# Substitutions in a minibinder against SepF

The target was the cell division protein SepF from the Terrabacteria group.

Target sequence: MFGKRKKQERKIGSAFDRLLNYTFKKDEDMNTQLLDLADIVINNRPLLANFEEIASIGEVNHAISFLSGVVYALDGSVYRLGDETRLFATGKAFEDGTLKKYIKDFGIDE

Starting binder sequence: DEEEDLKEIRRLLREALELLLEFVRTGDIEYLYEVKDIAKEAEEVIKDIGGTVDDDYFDDFISGDRSIIPKLAKGFRYMIEIANDLLEEAEEED

A model of the two together, with the target as the first chain:
């Protein structure tokens, strides 16, 4: 793990560089999407989730609450970046500071 | 001790999540029953501490002293709902 030569999966990109931008699809099963995303998030890859295609506010709240529980269990946080957009990241994903810079530099609502 | 209870709740939530994802990888519905068992254990710890997660609460600051317990409780509840949905789907395939 602490090898100095192989940067391929450990040091190539910051947390911001590894960020997954995902738009939930209305014609796909919500629980399948949530479980796929949870697997990504627990491996400390930040998730920028967009809910613009999901008409049901109950489904959106369910999805946000589930993913929030995942990141909170791993000392993480959730940020509202727009009406239909949330950033989910574990505490470990926040450690290099690049996500906080993104949030501050581009602001909420941008 | 509330700090020890919080550590236990987080451990149980991680375990439940790993089991849920193991169901996704294997298709073995026994993992879904294990998720529900773990979540019930965690709910009993959470009830001793109390609290309801506010759906509109998305604090992006590391503020330190804010209670995380209502947020964890809500996470567990929705994991149980997902597990129940998946079990219902498995029963309909019979």
């Amino acid at each position: 793990m602490f090898g100095k030569r192989k940067k391929q999966e450990r040091k190539i990109g910051s947390a911001f560089d590894r960020l997954l931008n995902y738009t939930f699809k209305k014609d796909e099963d919500m629980n399948t999407q949530l479980l796929d995303l949870a697997d990504i998030v627990i491996n400390n890859r930040p998730l920028l989730a967009n809910f613009e295609e999901i008409a049901s506010i109950g489904e959106v709240n369910h999805a946000i609450s589930f993913l929030s529980g995942v990141v909170y269990a791993l000392d993480g946080s959730v940020y509202r970046l727009g009406d239909e957009t949330r950033l989910f990241a574990t505490g470990k994903a926040f450690e290099d500071g690049t996500l906080k810079k993104y949030i501050k530099d581009f602001g909420i609502d941008e | 001790d509330e700090e020890e209870d919080l550590k236990e709740i987080r451990r149980l939530l991680r375990e439940a999540l790993e089991l849920l994802l193991e169901f996704v990888r294997t298709g073995d519905i026994e993992y879904l029953y294990e998720v529900k068992d773990i979540a019930k254990e965690a709910e009993e710890v959470i009830k001793d501490i109390g609290g309801t997660v506010d759906d509109d609460y998305f604090d992006d600051f590391i503020s330190g002293d804010r209670s995380i317990i209502p947020k964890l409780a809500k996470g567990f509840r929705y994991m149980i709902e997902i597990a129940n949905d998946l079990l219902e789907e498995a029963e309909e395939e019979d």

All structures and binding outcomes described here were computed, not measured.

## Round 1: Met72 and Asp74

With methionine in place of Leu72 and aspartate in place of Lys74, the binder was predicted to bind better than the starting design and became the reference for subsequent substitutions. The original helix 3 residues had packed against target Tyr72 and Ser65, respectively, whereas their replacements only grazed them. These lighter contacts did not explain the gain.

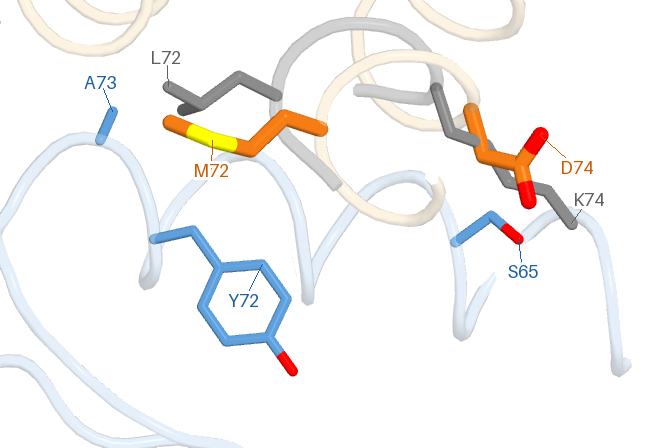
Methionine in place of Leu72 and aspartate in place of Lys74, with old side chains gray, new ones orange and target Ser65, Tyr72 and Ala73 blue. These views use one predicted model apiece and draw its polar contacts as dashes; only those that persist from model to model count as bonds in the text.

## Round 2: Val86

Valine in place of binder Leu86 was disfavored by the calculation. The helix 3 leucine had brushed target Leu35, while the shorter valine made no consistent contact and the binder shifted on the target.

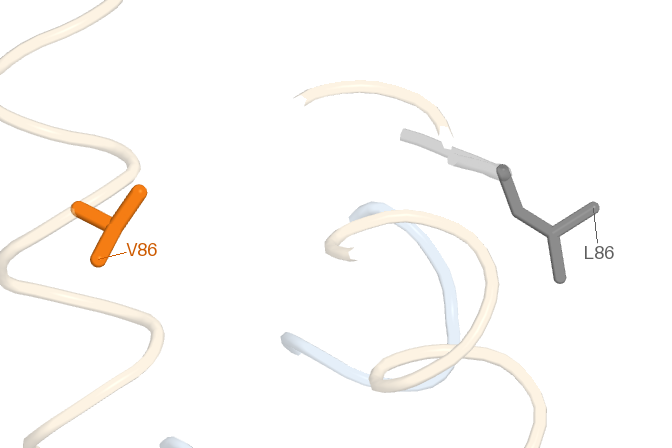
Valine in place of Leu86, with the earlier binder superimposed on the new pose.

## Round 3: Gln14 and Leu78

Predicted affinity fell with glutamine in place of binder Arg14 and leucine in place of Tyr78. In helix 1, Arg14 had hydrogen-bonded to the backbone of target Ala73 and rested against Ala73 and Leu74; in helix 3, Tyr78 had met target His62 and Ser65. The variant could not be placed reliably, leaving the cause unresolved.

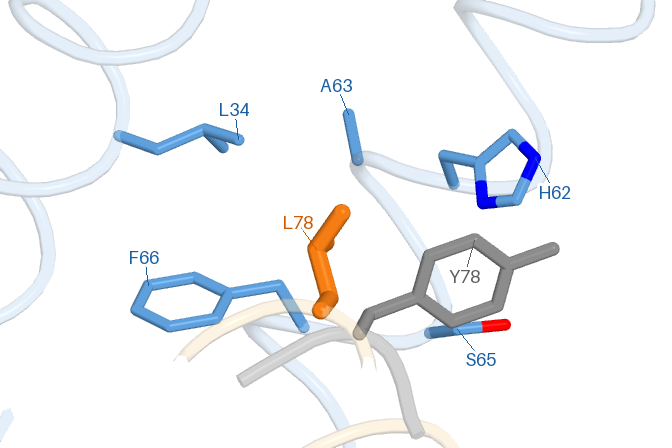
Leucine in place of Tyr78, with target His62, Ser65 and Phe66.

## Round 4: Met10

A binder with methionine in place of Arg10 was predicted to bind worse. This helix 1 arginine had formed a salt bridge with target Asp75 and a hydrogen bond to the backbone of target Tyr72. Methionine's side chain can supply neither, a plausible reason for the loss, although the variant's placement was uncertain.

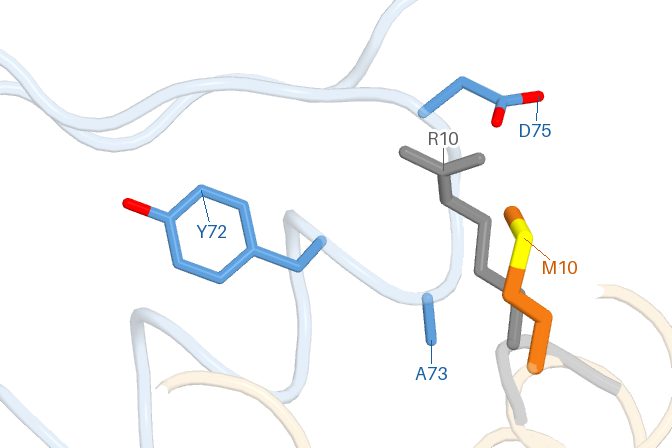
Methionine in place of Arg10, with target Tyr72, Ala73 and Asp75.

## Round 5: Leu14 and Asn82

Leucine in place of binder Arg14, together with asparagine in place of Ile82, sharply decreased predicted affinity. No dependable pose emerged. Leucine could not reproduce the arginine's hydrogen bond, and polar asparagine probably suited target Phe66 less than isoleucine, which had packed there and against target Asn31.

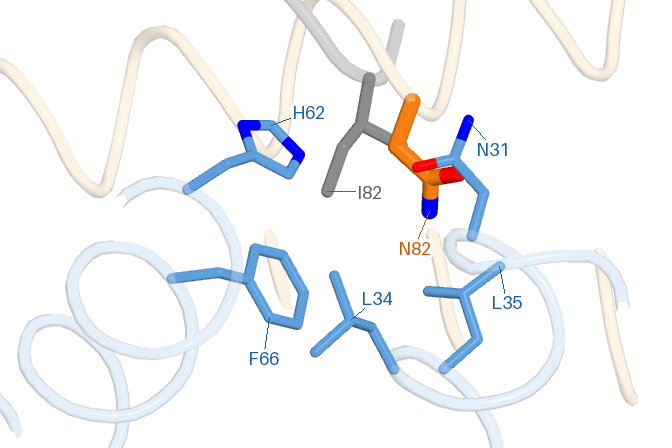
Asparagine in place of Ile82, with target Asn31, Leu35 and Phe66.

## Round 6: Tyr24 and Ala78

With tyrosine in place of binder Val24 and alanine in place of Tyr78, predicted affinity rose sharply, and both entered the reference. Tyr24, in helix 1, kept valine's contact with target Leu35 and added packing and a hydrogen bond with target Asp36. Ala78 lay against target Ser65 and Phe66, while target His62, formerly against Tyr78, gained a hydrogen bond with binder Glu81 and contact with binder Ile82. Removing the ring may have let these neighbors approach, but neither substitution was tested alone.

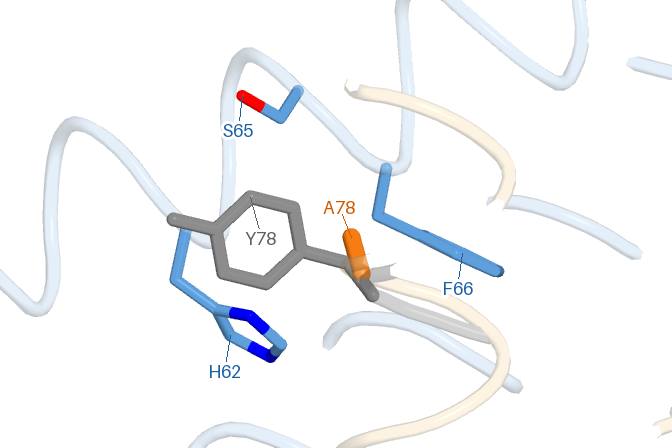
Alanine in place of Tyr78, with target His62, Ser65 and Phe66.

## Round 7: Val24 and Thr82

Valine in place of binder Tyr24 and threonine in place of Ile82 lowered predicted affinity. Valine gave up the interactions with target Asp36, and binder Leu20 lost target Leu35. Threonine hydrogen-bonded to target Asn31 and His62, where isoleucine had only packed, but these bonds apparently did not compensate.

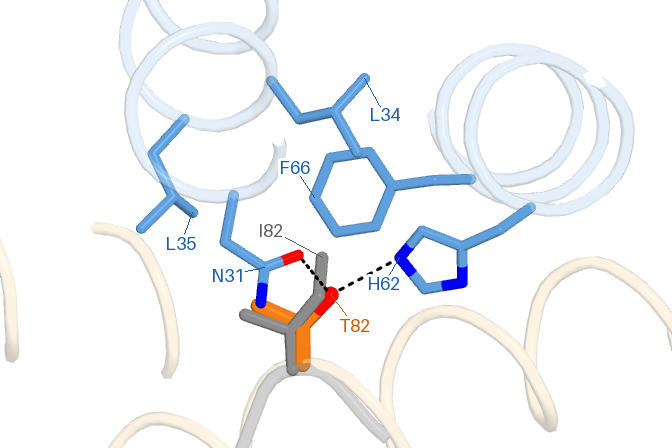
Threonine in place of Ile82, with target Asn31, His62 and Phe66.

## Round 8: Gln20 and Glu74

The binder carrying glutamine in place of Leu20 and glutamate in place of Asp74 was predicted to bind far worse. Its position on the target was uncertain. Leu20 had sat against target Leu35 and Phe66, whereas Asp74 scarcely reached target Ser65, so placing an amide in that hydrophobic patch seemed the likelier cause.

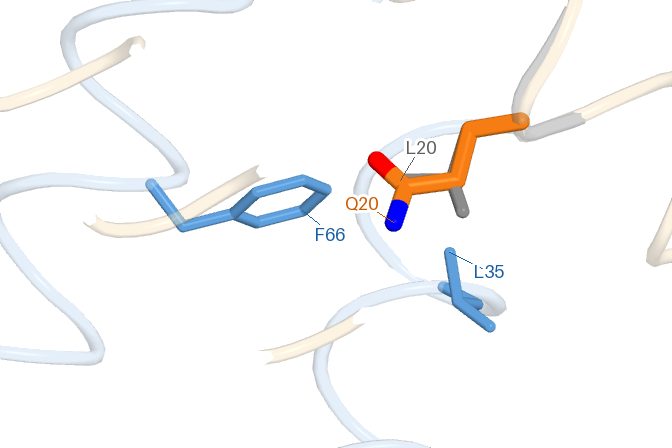
Glutamine in place of Leu20, with target Leu35 and Phe66.

## Round 9: Gln78 and Phe81

Glutamine in place of binder Ala78 and phenylalanine in place of Glu81 were jointly disfavored by the calculation. Phe81 packed against target His62 but lacked glutamate's hydrogen bond to it. New hydrogen bonds, from Gln78 to that histidine and from binder Asp74 to target Ser65, were evidently not enough.

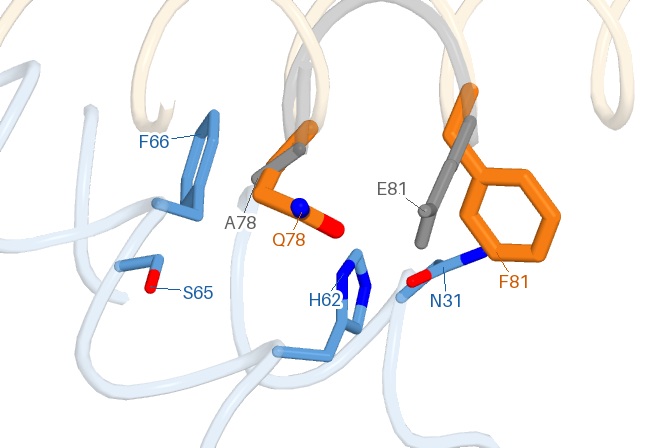
Glutamine in place of Ala78 and phenylalanine in place of Glu81, with target His62, Ser65 and Phe66.

## Round 10: Arg24 and Tyr78

With arginine in place of binder Tyr24 and tyrosine in place of Ala78, predicted affinity fell steeply. Arg24 formed salt bridges with target Asp36 and Asp39, and Tyr78 hydrogen-bonded to target His62. However, that histidine lost its bond to binder Glu81 and its packing with binder Ile82, suggesting that the restored ring displaced more useful interactions.

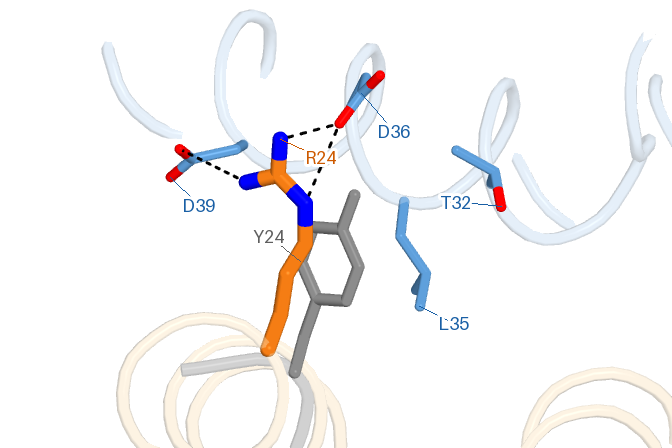
Arginine in place of Tyr24, with target Leu35, Asp36 and Asp39.

## Round 11: Lys13 and Asn74

Lysine in place of binder Leu13, paired with asparagine in place of Asp74, was strongly disfavored by the calculation. Leu13 had nestled against target Gly69, Tyr72 and Ala73, while Asp74 was peripheral. Burying a charge on that largely nonpolar surface was probably costly, though no reliable complex was available to confirm it.

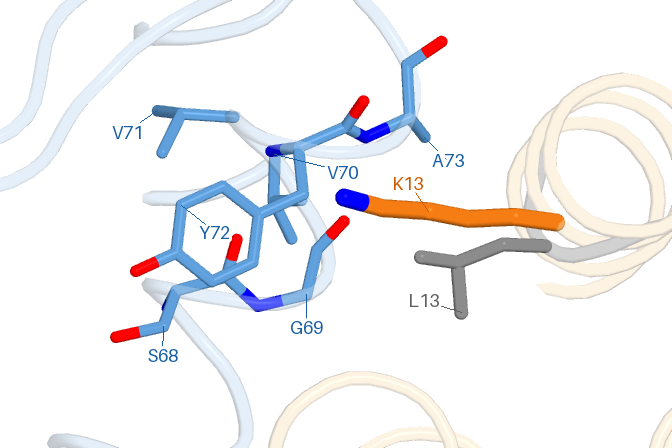
Lysine in place of Leu13, superimposed on the earlier pose, with target Gly69, Tyr72 and Ala73.

## Round 12: Phe79

Phenylalanine in place of binder Met79 increased predicted affinity and joined the reference. From helix 3, methionine had contacted target Phe66, whereas the ring covered target Gly69 and Val70 as well. Binder Ile82 also gained contact with target Leu34. Glycine leaves a hollow on a helix surface, which the flat, nonpolar ring probably filled more fully.

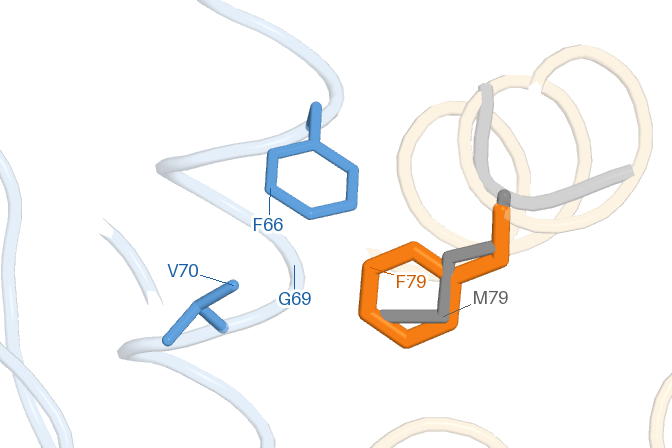
Phenylalanine in place of Met79, with target Phe66, Gly69 and Val70.

## Round 13: Gln14 and Tyr79

With glutamine in place of Arg14 and tyrosine in place of Phe79, the binder was predicted to bind worse. Gln14 lost the backbone hydrogen bond to target Ala73 and only skimmed the surface. Tyr79 retained target Phe66 but exchanged packing on target Gly69 and Val70 for a hydrogen bond to the latter's backbone. Either loss could have contributed.

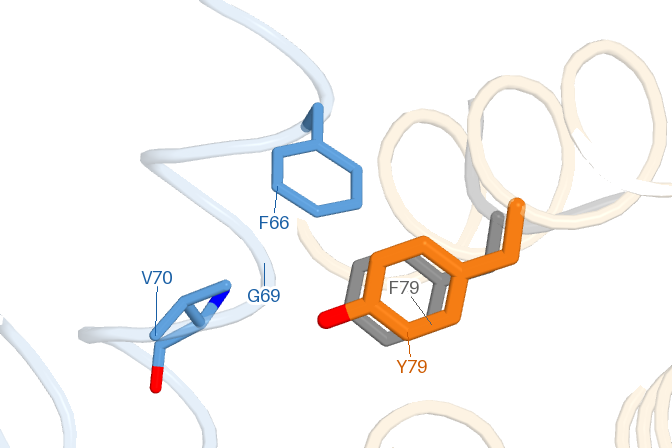
Tyrosine in place of Phe79, with target Phe66, Gly69 and Val70.

## Round 14: Lys72 and Lys81

Lysine in place of both binder Met72 and Glu81 decreased predicted affinity. The lysines still met target Tyr72 and His62, respectively, but the hydrogen bond to the histidine disappeared. The binder also shifted, bringing its Pro70 onto the target and drawing its Leu20 away from target Leu35 and Phe66, apparently a poor exchange.

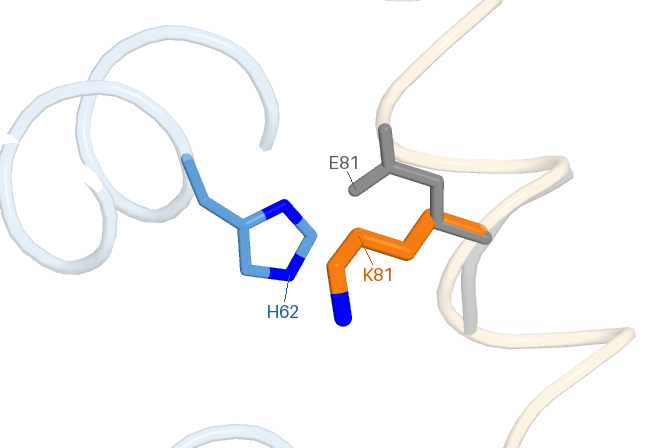
Lysine in place of Glu81, with target His62.

## Round 15: Gly60 and His79

Glycine in place of binder Asp60 and histidine in place of Phe79 produced a large fall in predicted affinity. Loop position 60 had no persistent target contact before or after. His79 touched the same residues as phenylalanine, but binder Leu13 lost target Tyr72 and binder Leu20 lost target Leu35. A more polar ring, a more flexible loop or both may have been responsible.

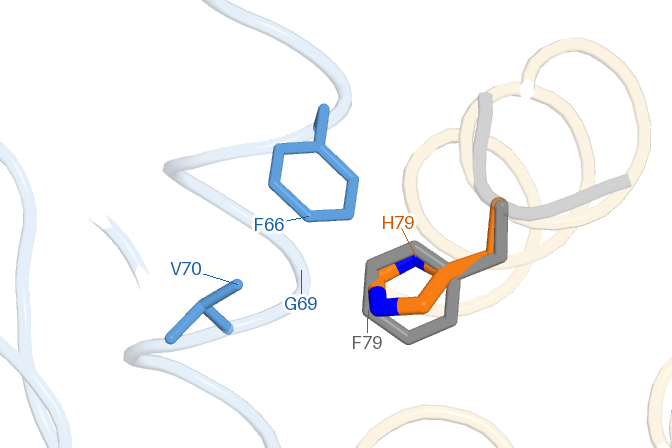
Histidine in place of Phe79, with target Phe66, Gly69 and Val70.

## Round 16: Asp13 and Thr17

A binder with aspartate in place of Leu13 and threonine in place of Leu17 was predicted to bind far worse. Leu13 had covered target Gly69, Tyr72 and Ala73, and Leu17 had met target Val70. The model found no convincing arrangement, plausibly because the shorter, polar replacements eroded the hydrophobic face of helix 1.

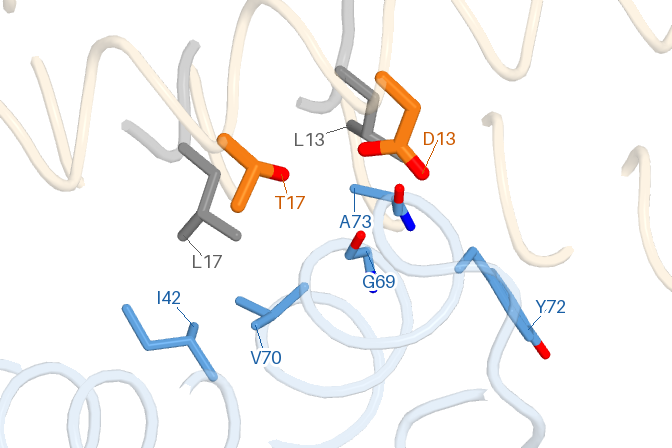
Aspartate in place of Leu13 and threonine in place of Leu17, with target Gly69, Val70, Tyr72 and Ala73.

## Round 17: Glu71 and Ser78

With glutamate in place of binder Lys71 and serine in place of Ala78, predicted affinity decreased greatly. Glu71 kept the packing on target Tyr72 and added a hydrogen bond, while Ser78 stayed against target Ser65 and Phe66. Binder Ile82 lost target Leu34, but the contacts hardly explained so large a drop.

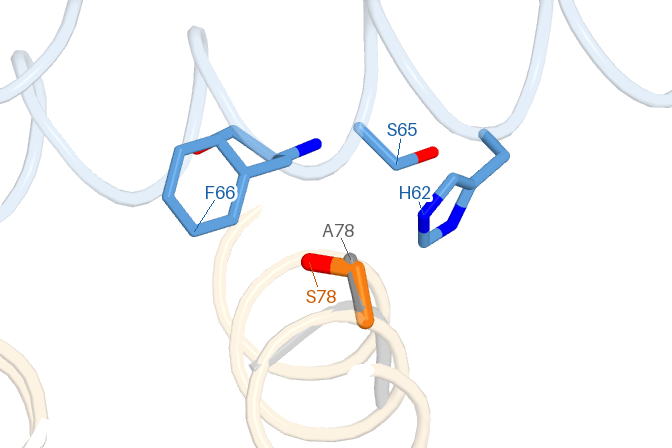
Serine in place of Ala78, with target His62, Ser65 and Phe66.

## Tyr24, Met72, Asp74, Ala78 and Phe79 combined

The reference from round 12 was the best design, carrying the substitutions of rounds 1, 6 and 12. Its interface was modelled with confidence, and it was predicted to bind far better than the starting binder.

Final binder sequence: DEEEDLKEIRRLLREALELLLEFYRTGDIEYLYEVKDIAKEAEEVIKDIGGTVDDDYFDDFISGDRSIIPKMADGFRAFIEIANDLLEEAEEED

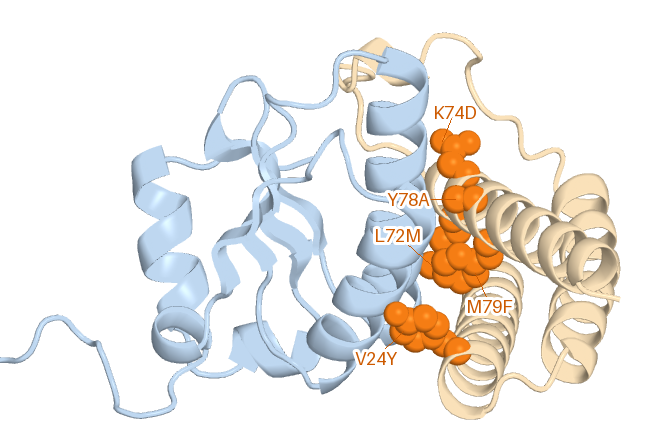
The final complex, with the target pale blue, the binder pale orange and side chains differing from the start as orange spheres.

The predictions favored a nonpolar core on binder helices 1 and 3. Leucines at positions 13, 17 and 20, with Phe79 and Ile82, covered target Leu35, Phe66, Gly69, Val70 and Ala73. Only Phe79 was isolated as an improvement; Tyr24, reaching target Asp36, and the small Ala78 were favored as a pair. Around the core, the preferred design matched binder Arg10 with target Asp75, binder Arg14 with the backbone of target Ala73, and binder Glu81 with target His62.

The calculations argued against polar or charged residues in that core, replacing either arginine or Glu81, and exchanging Ala78 for a larger or more polar residue, although most of this evidence came from paired substitutions. Variants that gained hydrogen bonds or salt bridges while giving up established contacts were repeatedly predicted to bind worse.